# Reading a KH Domain's Surface, One Antibody Substitution at a Time

## The target and its site

The target is a KH domain-containing protein from an archaeon, and the sequence shown may be only one domain of it. KH domains are best known for binding single-stranded nucleic acids. The binder is an antibody Fv, a heavy-chain and a light-chain variable domain, numbered sequentially along each chain.

Target sequence: MNSSEELQEWLKMVLSAMVSRPDEIEVEKKSDEMGVLYTVRMAKEDRGMLIGRGGINVNAVRTLLRHIGRMIDVRASLVLEMPPLKSQTDN

Starting design: VH: EVKLVESGGGLVKPGGSLKLSCAASGFTIKDYMISWVRQTADKRLEWVASIVGASLIFYSGSVKGRFTISRDIARNILYLQMSSLRSEDTAMYYCARLFNERRDSDHWGQGTLVTVSS VL: DVVVTQTPLSLPVSLGDQASISCRSSEVSVDSDGIADIEWYLQKPGQSPKLLIYKVSNRFPGVPDRFSGSGSGTDFTLKISRVEAEDLGVYYCFDRYKKQYKFGGGTKLEIK

Computed backbone of the complex, before any changes:
């Protein structure tokens, strides 16, 4: 594993394995000179399962992401995103 | 236009093997979950296997250990390698791109018939 | 192991009647709003299955509004308010749970 793109694919694989609708997992990557932010989208019903009680699952993933990122000189972070509610879209 | 075309069905004896193909067009199979779903003569439907992303694969319990889903990304073809076939594997096999809420799609092929008989 | 039970197996109707099909699943994924991951399909004679309803009650684009889905917990219902000839075929509920995807046994909607 040598790049932020390979790390992106690793992250997508791990998250997809944790959920009921793996085909709805999306990982968007944004890079700047400070690091790489991975924005994760998932099916609404998978959010609780992915986070886990007290954040235990998602925090484990964050820990792995940071460690693997350091091995390849990528300062990686992760944020979970939900699709906006219909009432929040443009009228 | 999205199309899925299955092939490779036929008559095979119990214990035998068969490899099904699903040729996809109008989309890149690497970017989607593609599934095999089968239908027996009594019209019962059964999900068989799915492949998504780089290599996440999962199977129904009825076929796990006997069937292998794979794909050729360059040719845009999905495969189902069936081994240790049993009479209860006799079915019409569909290749499907099951519903994904973000992509708002539901696409099935027309199926290929597999008959397992002595 | 996930078990999905559909009733009735056969539903004879007259055109214009209301039809009601039941689905029960032993295991169901539920989102934060309490909405289950249950889909409904119709297979017309000589065709592959087509999606009608997703997440209990949402109609797939192009599905007539005479089709409605409802339910909660482990029990779900598909209703057709006025059956038309094009509605005839076999209906399936579909449960997508922890990568153990299961169809119900099917309900054949036919003219009595």
């Amino acid at each position: 594993m040598n790049s932020s793109e390979e790390l992106q694919e690793w992250l997508k694989m791990v998250l997809s394995a944790m959920v009921s609708r793996p085909d709805e997992i999306e990982v968007e990557k944004k890079s700047d000179e400070m690091g790489v932010l991975y924005t994760v989208r998932m099916a609404k019903e998978d959010r609780g399962m992915l986070i886990g009680r007290g954040g235990i699952n998602v925090n484990a993933v964050r820990t792995l992401l940071r460690h693997i990122g350091r091995m390849i000189d990528v300062r990686a972070s992760l944020v979970l995103e939900m699709p906006p509610l219909k009432s929040q879209t443009d009228n | 236009e999205v199309k899925l075309v299955e092939s490779g069905g036929g008559l095979v004896k119990p214990g035998g093997s068969l490899k099904l193909s699903c040729a996809a067009s109008g989309f890149t199979i690497k970017d989607y979950m593609i599934s095999w779903v089968r239908q027996t003569a009594d019209k019962r439907l059964e999900w068989v296997a799915s492949i998504v992303g780089a290599s996440l694969i999962f199977y129904s319990g009825s076929v796990k250990g006997r069937f292998t889903i794979s794909r050729d990304i360059a040719r845009n073809i999905l495969y189902l390698q069936m081994s240790s076939l049993r009479s209860e594997d006799t079915a019409m096999y569909y290749c499907a791109r099951l519903f994904n809420e973000r992509r708002d799609s539901d696409h099935w092929g027309q199926g290929t018939l597999v008959t397992v008989s002595s | 192991d996930v078990v999905v039970t559909q009733t009735p197996l056969s539903l004879p109707v007259s055109l214009g009647d209301q039809a009601s099909i039941s689905c029960r699943s032993s295991e169901v994924s539920v989102d934060s709003d309490g909405i289950a991951d249950i889909e409904w399909y119709l297979q017309k004679p000589g065709q592959s299955p087509k999606l009608l309803i997703y997440k209990v009650s949402n109609r797939f684009p192009g599905v007539p509004d005479r089709f409605s889905g409802s339910g909660s917990g482990t029990d779900f219902t598909l209703k057709i308010s006025r059956v038309e000839a094009e509605d005839l075929g076999v209906y399936y509920c579909f449960d997508r749970y922890k990568k153990q995807y299961k169809f119900g046994g099917g309900t054949k909607l036919e003219i009595k």

The site mixes charge with small, greasy patches. One target helix offers E9, K12, M13, S16 and A17. A loop with V19, S20 and R21 leads to helical P22, D23 and E24. Nearby lie E26 and R41 on strands, M42 and A43 in a loop, and K44 and E45 on another helix.

Every structure and ranking here comes from computation, not from an experiment, and whether any design really binds is unknown. The starting design has no confidently modelled pose, so its contacts cannot be read. Each round is compared with the running best, which changes only when a variant ranks better.

## Light-chain R96Y and K98G

What happens when two positively charged side chains in CDR-L3 go, one replaced by an aromatic ring and the other by nothing at all?

Result: The pair ranks worse than the starting design, which stays the running best. Neither version has a confident pose, so there are no contacts to explain the drop.

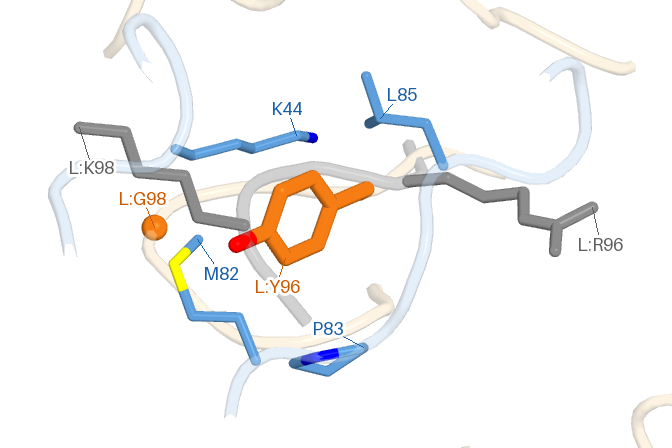
Light-chain R96Y and K98G near target K44, M82, P83 and L85, with the old side chains in gray, the new ones in orange and the target's residues in blue. These views use one predicted model apiece and draw its polar contacts as dashes; only those that persist from model to model count as bonds in the text.

## Heavy-chain G53T, F58Y and D106A

Two substitutions fall in CDR-H2 and one in CDR-H3. Can small changes in size and polarity matter to a design with no settled pose?

Result: This is a far better predicted binder, and all three substitutions carry forward. A pose can now be read. T53 rests against target E9, K12 and M13, Y58 lightly grazes S16, A17 and P22, and A106 has no steady contact. Threonine probably helps by offering a side chain where glycine has none, but the three shares cannot be separated.

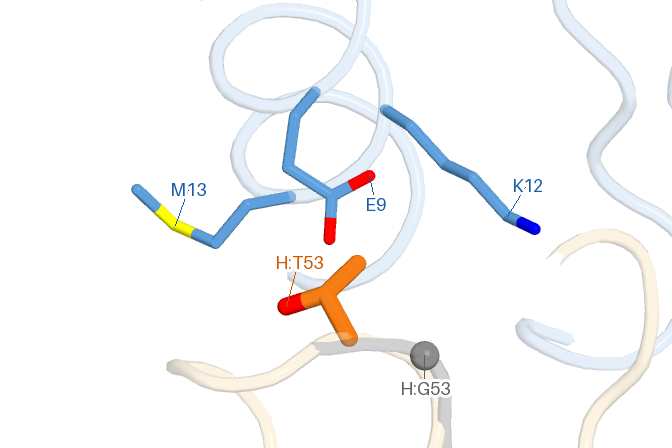
Heavy-chain G53T beside target E9, K12 and M13.

## Heavy-chain S55N and D104N, light-chain S32Q and R96Y

R96Y returns, now on a different background and with three polar substitutions. Does it fare differently?

Result: Predicted affinity increases, and this variant becomes the running best. Light-chain R96 had paired with target D23 while crowding the like-charged R21. Y96 still packs on R21, and its side chain hydrogen-bonds to the backbone of S20. Q32 lies against K44 and E45, where S32 only brushed E45. Heavy-chain N55 touches M13 as lightly as S55 did, and N104 has no steady contact. Elsewhere, heavy-chain N100 gains packing on D23, while light-chain D33 loses a salt bridge with K44. Relief of the charge clash at R21 may contribute, though four substitutions share the gain.

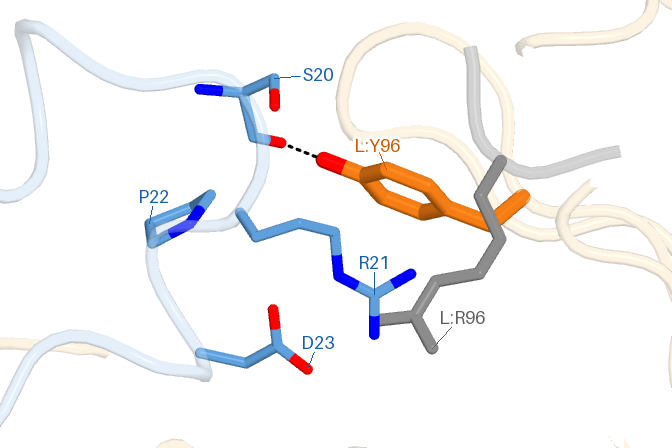
Light-chain R96Y beside target S20, R21, P22 and D23.

## Heavy-chain V52L, F99Y and R102Y, light-chain Y96Q

Three heavy-chain positions and one light-chain position change together. How much does the interface depend on them?

Result: The variant scores far below the running best, which is unchanged. Before, heavy-chain R102 forms a salt bridge with target E26, hydrogen-bonds to the backbone of E24 and packs on R41 and M42. F99 and V52 make only light contacts, and light-chain Y96 bonds to the backbone of S20. Afterwards no pose is confident. One likely factor is that tyrosine at 102 has no positive charge to offer E26.

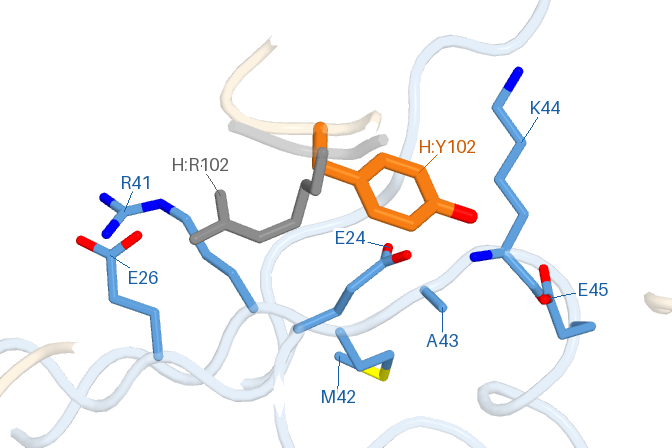
Heavy-chain R102Y, laid onto the earlier design's pose, near target E24, E26, R41, M42, A43, K44 and E45.

## Heavy-chain E101D and R102Y

R102Y appears again, this time with only a neighboring acid shortened by one carbon. Is the smaller set easier to absorb?

Result: The combination is predicted to be strongly damaging, and the running best stays. The confident pose is lost again, and with it R102's contacts around E24 and E26. E101 had bonded to E24 through its own backbone, so its side chain's role is less clear. The missing positive charge at 102 is again a plausible reason, not an isolated one.

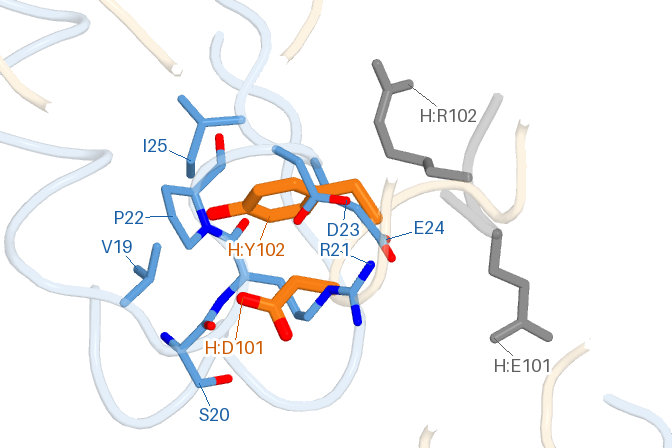
Heavy-chain R102Y and E101D, laid onto the earlier design's pose, near target V19, S20, R21, P22, D23, E24 and I25.

## Heavy-chain Y58D, N100Q and E101T

Here an aromatic ring becomes an acid, an amide grows by one carbon, and an acid becomes a small alcohol. Which contacts are at stake?

Result: Ranking far worse, this variant is not carried forward. In the running best, Y58 packs on target P22, N100 hydrogen-bonds to the backbone of D23 and leans on D23 and E24, and E101 makes its backbone bond to E24. None of this survives in a confident pose. Aspartate probably suits P22 poorly, since it is small and charged where tyrosine is broad and aromatic.

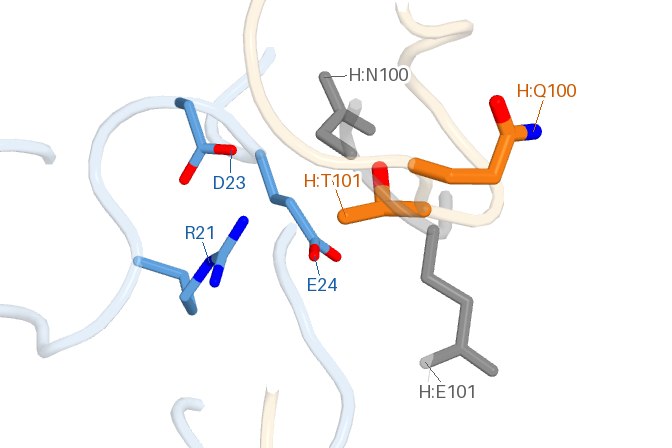
Heavy-chain N100Q and E101T, laid onto the earlier design's pose, near target R21, D23 and E24.

## Light-chain K98G and Q100K

K98G also returns, now paired with a new lysine two positions along CDR-L3. Can residues that don't touch the target still matter?

Result: The pair is predicted to be advantageous, ranking better, and it becomes the running best. Neither position has steady target contact before or after. The visible gain is next door, where the side chain of light-chain K99 now hydrogen-bonds to the backbone of target A17. Why the swap brings this about is not clear from the contacts.

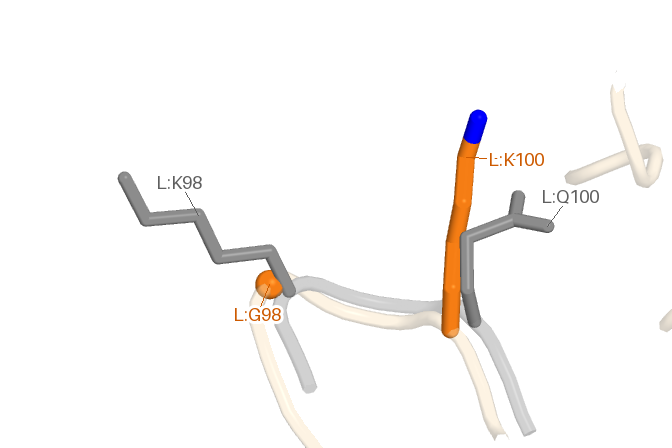
Light-chain K98G and Q100K, with no target residue close enough to be drawn.

## Heavy-chain Y32M, T53R and N55D, light-chain Y101V

What if threonine 53 becomes a long, charged arginine while three lightly touching neighbors change too?

Result: Predicted affinity decreases sharply, so the running best holds. T53 had fitted against target E9, K12 and M13, while heavy-chain Y32, N55 and light-chain Y101 only grazed K12, M13 and D23 respectively. The new pose is not confident. Arginine's bulk, and its like charge near K12, may be poorly accommodated, although E9 could attract it.

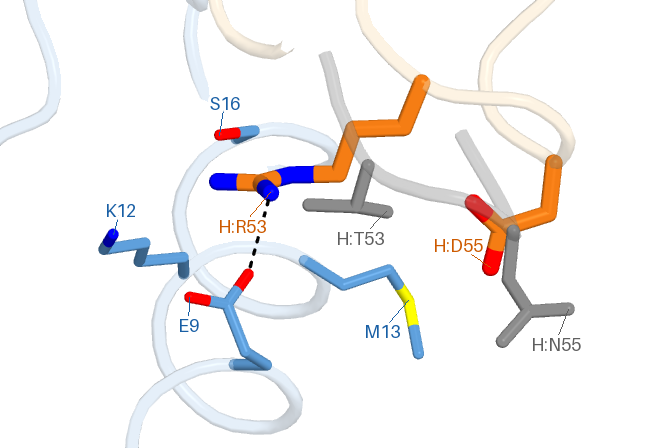
Heavy-chain T53R and N55D near target E9, K12, M13 and S16.

## Heavy-chain Y58R, light-chain Q32A and D37L

All three positions touch the target. Can they change character together?

Result: This is a far poorer predicted binder, and the running best is kept. Y58 had packed on target P22, light-chain Q32 on K44, and D37 had formed a salt bridge with R21 despite lying near the like-charged E45. No confident pose remains. Leucine cannot replace a salt bridge, which is one probable cost among three.

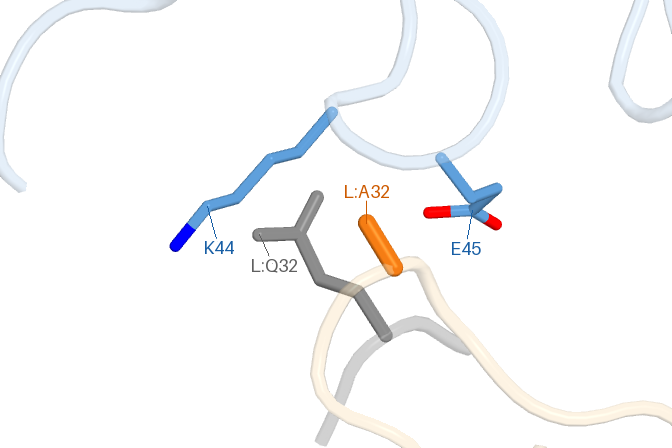
Light-chain Q32A near target K44 and E45.

## Heavy-chain Y32K and light-chain K99G

One substitution adds a lysine and the other removes one. Do they balance out?

Result: They do not, as the variant ranks far worse and the running best stands. Light-chain K99 had hydrogen-bonded through its side chain to the backbone of target A17 and V19 and packed on P22, while heavy-chain Y32 only skimmed K12. With no side chain, glycine cannot make K99's contacts, which likely accounts for some of the loss of a confident pose.

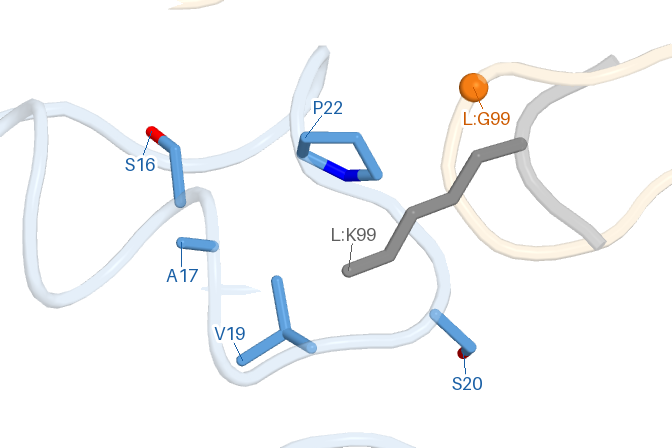
Light-chain K99G near target S16, A17, V19, S20 and P22.

## Heavy-chain N55Q and light-chain Y96K

Position 96 has been arginine and tyrosine. How does lysine do there, alongside a slightly longer amide at heavy-chain 55?

Result: The variant scores below the running best, though less drastically than many others, and is set aside. Q55 still grazes target M13. K96 loses the side-chain bond to S20 and the packing on S20 and R21, keeping only a bond from its own backbone to R21. Heavy-chain Y58 also comes off P22. Lysine's like charge near R21 is a reasonable suspect.

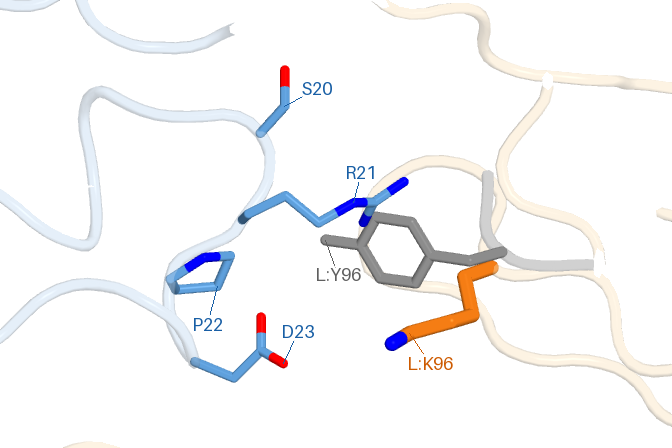
Light-chain Y96K near target S20, R21, P22 and D23.

## Heavy-chain T53D, light-chain Y96F, K99I and Y101F

These substitutions trade polar groups for greasy ones in CDR-L3 and add an acid in CDR-H2. Does the binder stay where it was?

Result: It ranks far worse, and the modelled pose shifts elsewhere, so the running best remains. Heavy-chain D53 now meets target S3 and S4, close to the like-charged E5. Light-chain F96 packs on R75, I99 sits at E33, and F101 has no steady contact. Phenylalanine and isoleucine lack the polar groups that Y96 and K99 had used to hydrogen-bond to the target, which may help explain the move.

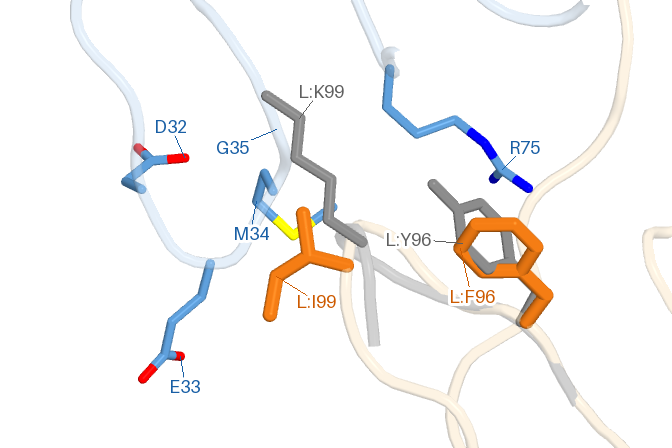
Light-chain K99I and Y96F in the new pose, with the old binder laid onto it, near target D32, E33, M34, G35 and R75.

## Heavy-chain D31T and L56F, light-chain D31S

Is more greasy surface, with less negative charge, an improvement?

Result: The set is predicted to be strongly damaging, and the running best is unchanged. Yet many contacts persist. F56 keeps target S16 and A17 and adds M13, heavy-chain T31 still brushes K12, and light-chain S31 still packs on E45 without the like charge. The losses include T53's packing on E9 and M13. These contacts do not fully explain so large a drop.

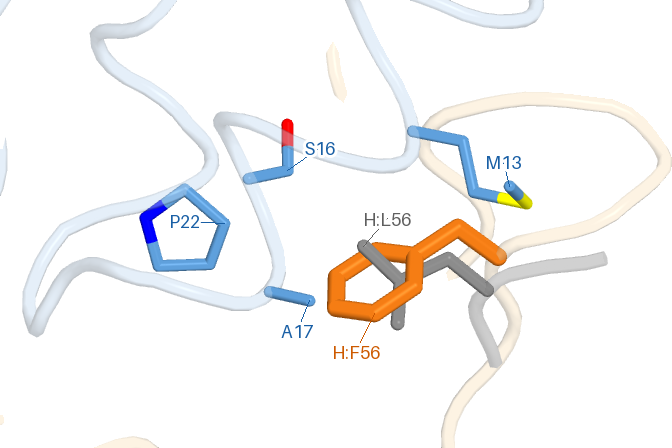
Heavy-chain L56F near target M13, S16, A17 and P22.

## Heavy-chain V52T, Y58L and N100R, light-chain Q32E

On paper, arginine near D23 and E24, and glutamate near K44, look like good charge matches. Are they?

Result: Not in this combination, which falls far below the running best and is dropped. Y58's packing on target P22, N100's bond to the backbone of D23 and Q32's packing on K44 all vanish along with the confident pose. Charge matching alone does not predict this outcome, and the contacts cannot say which substitution matters most.

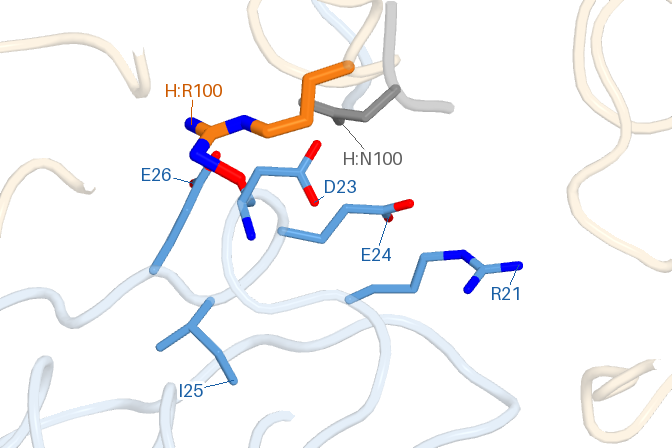
Heavy-chain N100R near target R21, D23, E24, I25 and E26.

## Heavy-chain D31K and E101D

Can a new lysine in CDR-H1 reach extra target surface?

Result: It does, but the variant is still a far poorer predicted binder, and the running best stays. K31 bonds to the backbone of target N91 and packs on it, and its own backbone bonds to K12. D101 keeps the backbone bond to E24. However, T53 loses its packing on E9 and K12. Placing a second positive charge near K12 may be part of the cost.

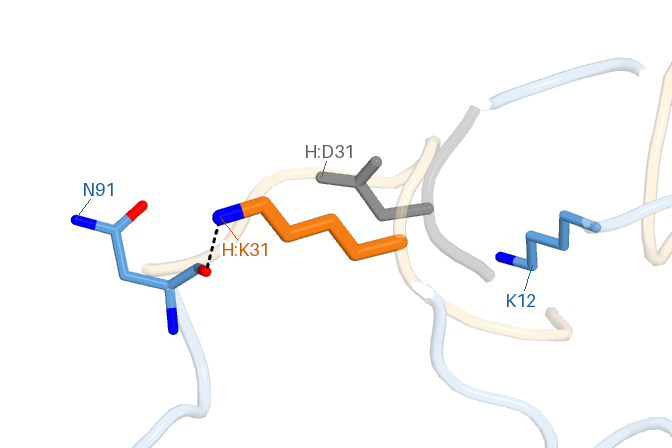
Heavy-chain D31K near target K12 and N91.

## The final design

The overall best is the variant that introduced light-chain K98G and Q100K, on top of the two earlier gains. It ranks far better than the starting design, with a moderately confident predicted interface.

Final design: VH: EVKLVESGGGLVKPGGSLKLSCAASGFTIKDYMISWVRQTADKRLEWVASIVTANLIYYSGSVKGRFTISRDIARNILYLQMSSLRSEDTAMYYCARLFNERRNSAHWGQGTLVTVSS VL: DVVVTQTPLSLPVSLGDQASISCRSSEVSVDQDGIADIEWYLQKPGQSPKLLIYKVSNRFPGVPDRFSGSGSGTDFTLKISRVEAEDLGVYYCFDYYGKKYKFGGGTKLEIK

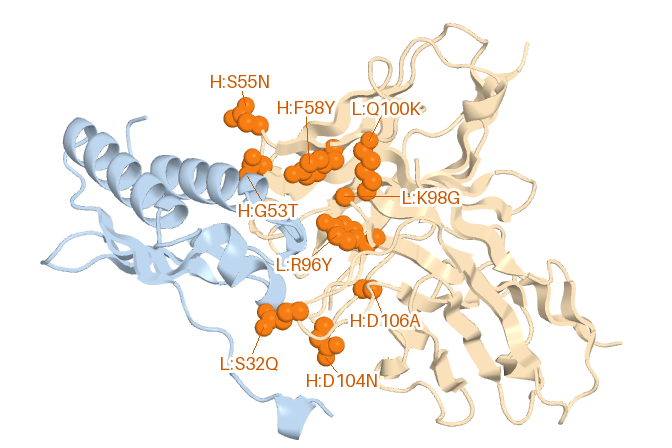
The whole final complex, with the target in pale blue, the binder in pale orange and the side chains that differ from the start as orange spheres.

## What this target wants from a binder

No substitution is tested alone, so these lessons are what the predictions favor, not settled rules.

On the heavy chain, they favor a small, uncharged polar residue at 53, against E9, K12 and M13; arginine and aspartate both appear in failing sets. Position 58 favors tyrosine against P22, over aspartate, arginine or leucine. Position 100 favors asparagine beside D23 and E24, over glutamine or arginine. Position 102 favors arginine, whose charge suits E26, and both sets with tyrosine there fail. Leucine at 56 covers S16 and A17, and the larger phenylalanine brings no predicted gain. E101 also seems worth keeping, though its contact runs through the backbone.

On the light chain, Y96 combines an aromatic ring with a polar group at S20 and R21, and the sets with glutamine, lysine or phenylalanine there all rank lower. K99 needs length and a polar end to reach the backbone of A17 and V19. D37 supplies a negative charge for R21, and Q32 packs on K44. D33 and K55 add salt bridges with K44 and E45, but neither is varied.

What to avoid is extra positive charge near K12 or R21, loss of the charged partners for R21 and E26, and greasy replacements for side chains that hydrogen-bond to the target. Residues without contacts deserve care too, because their neighbors may depend on them.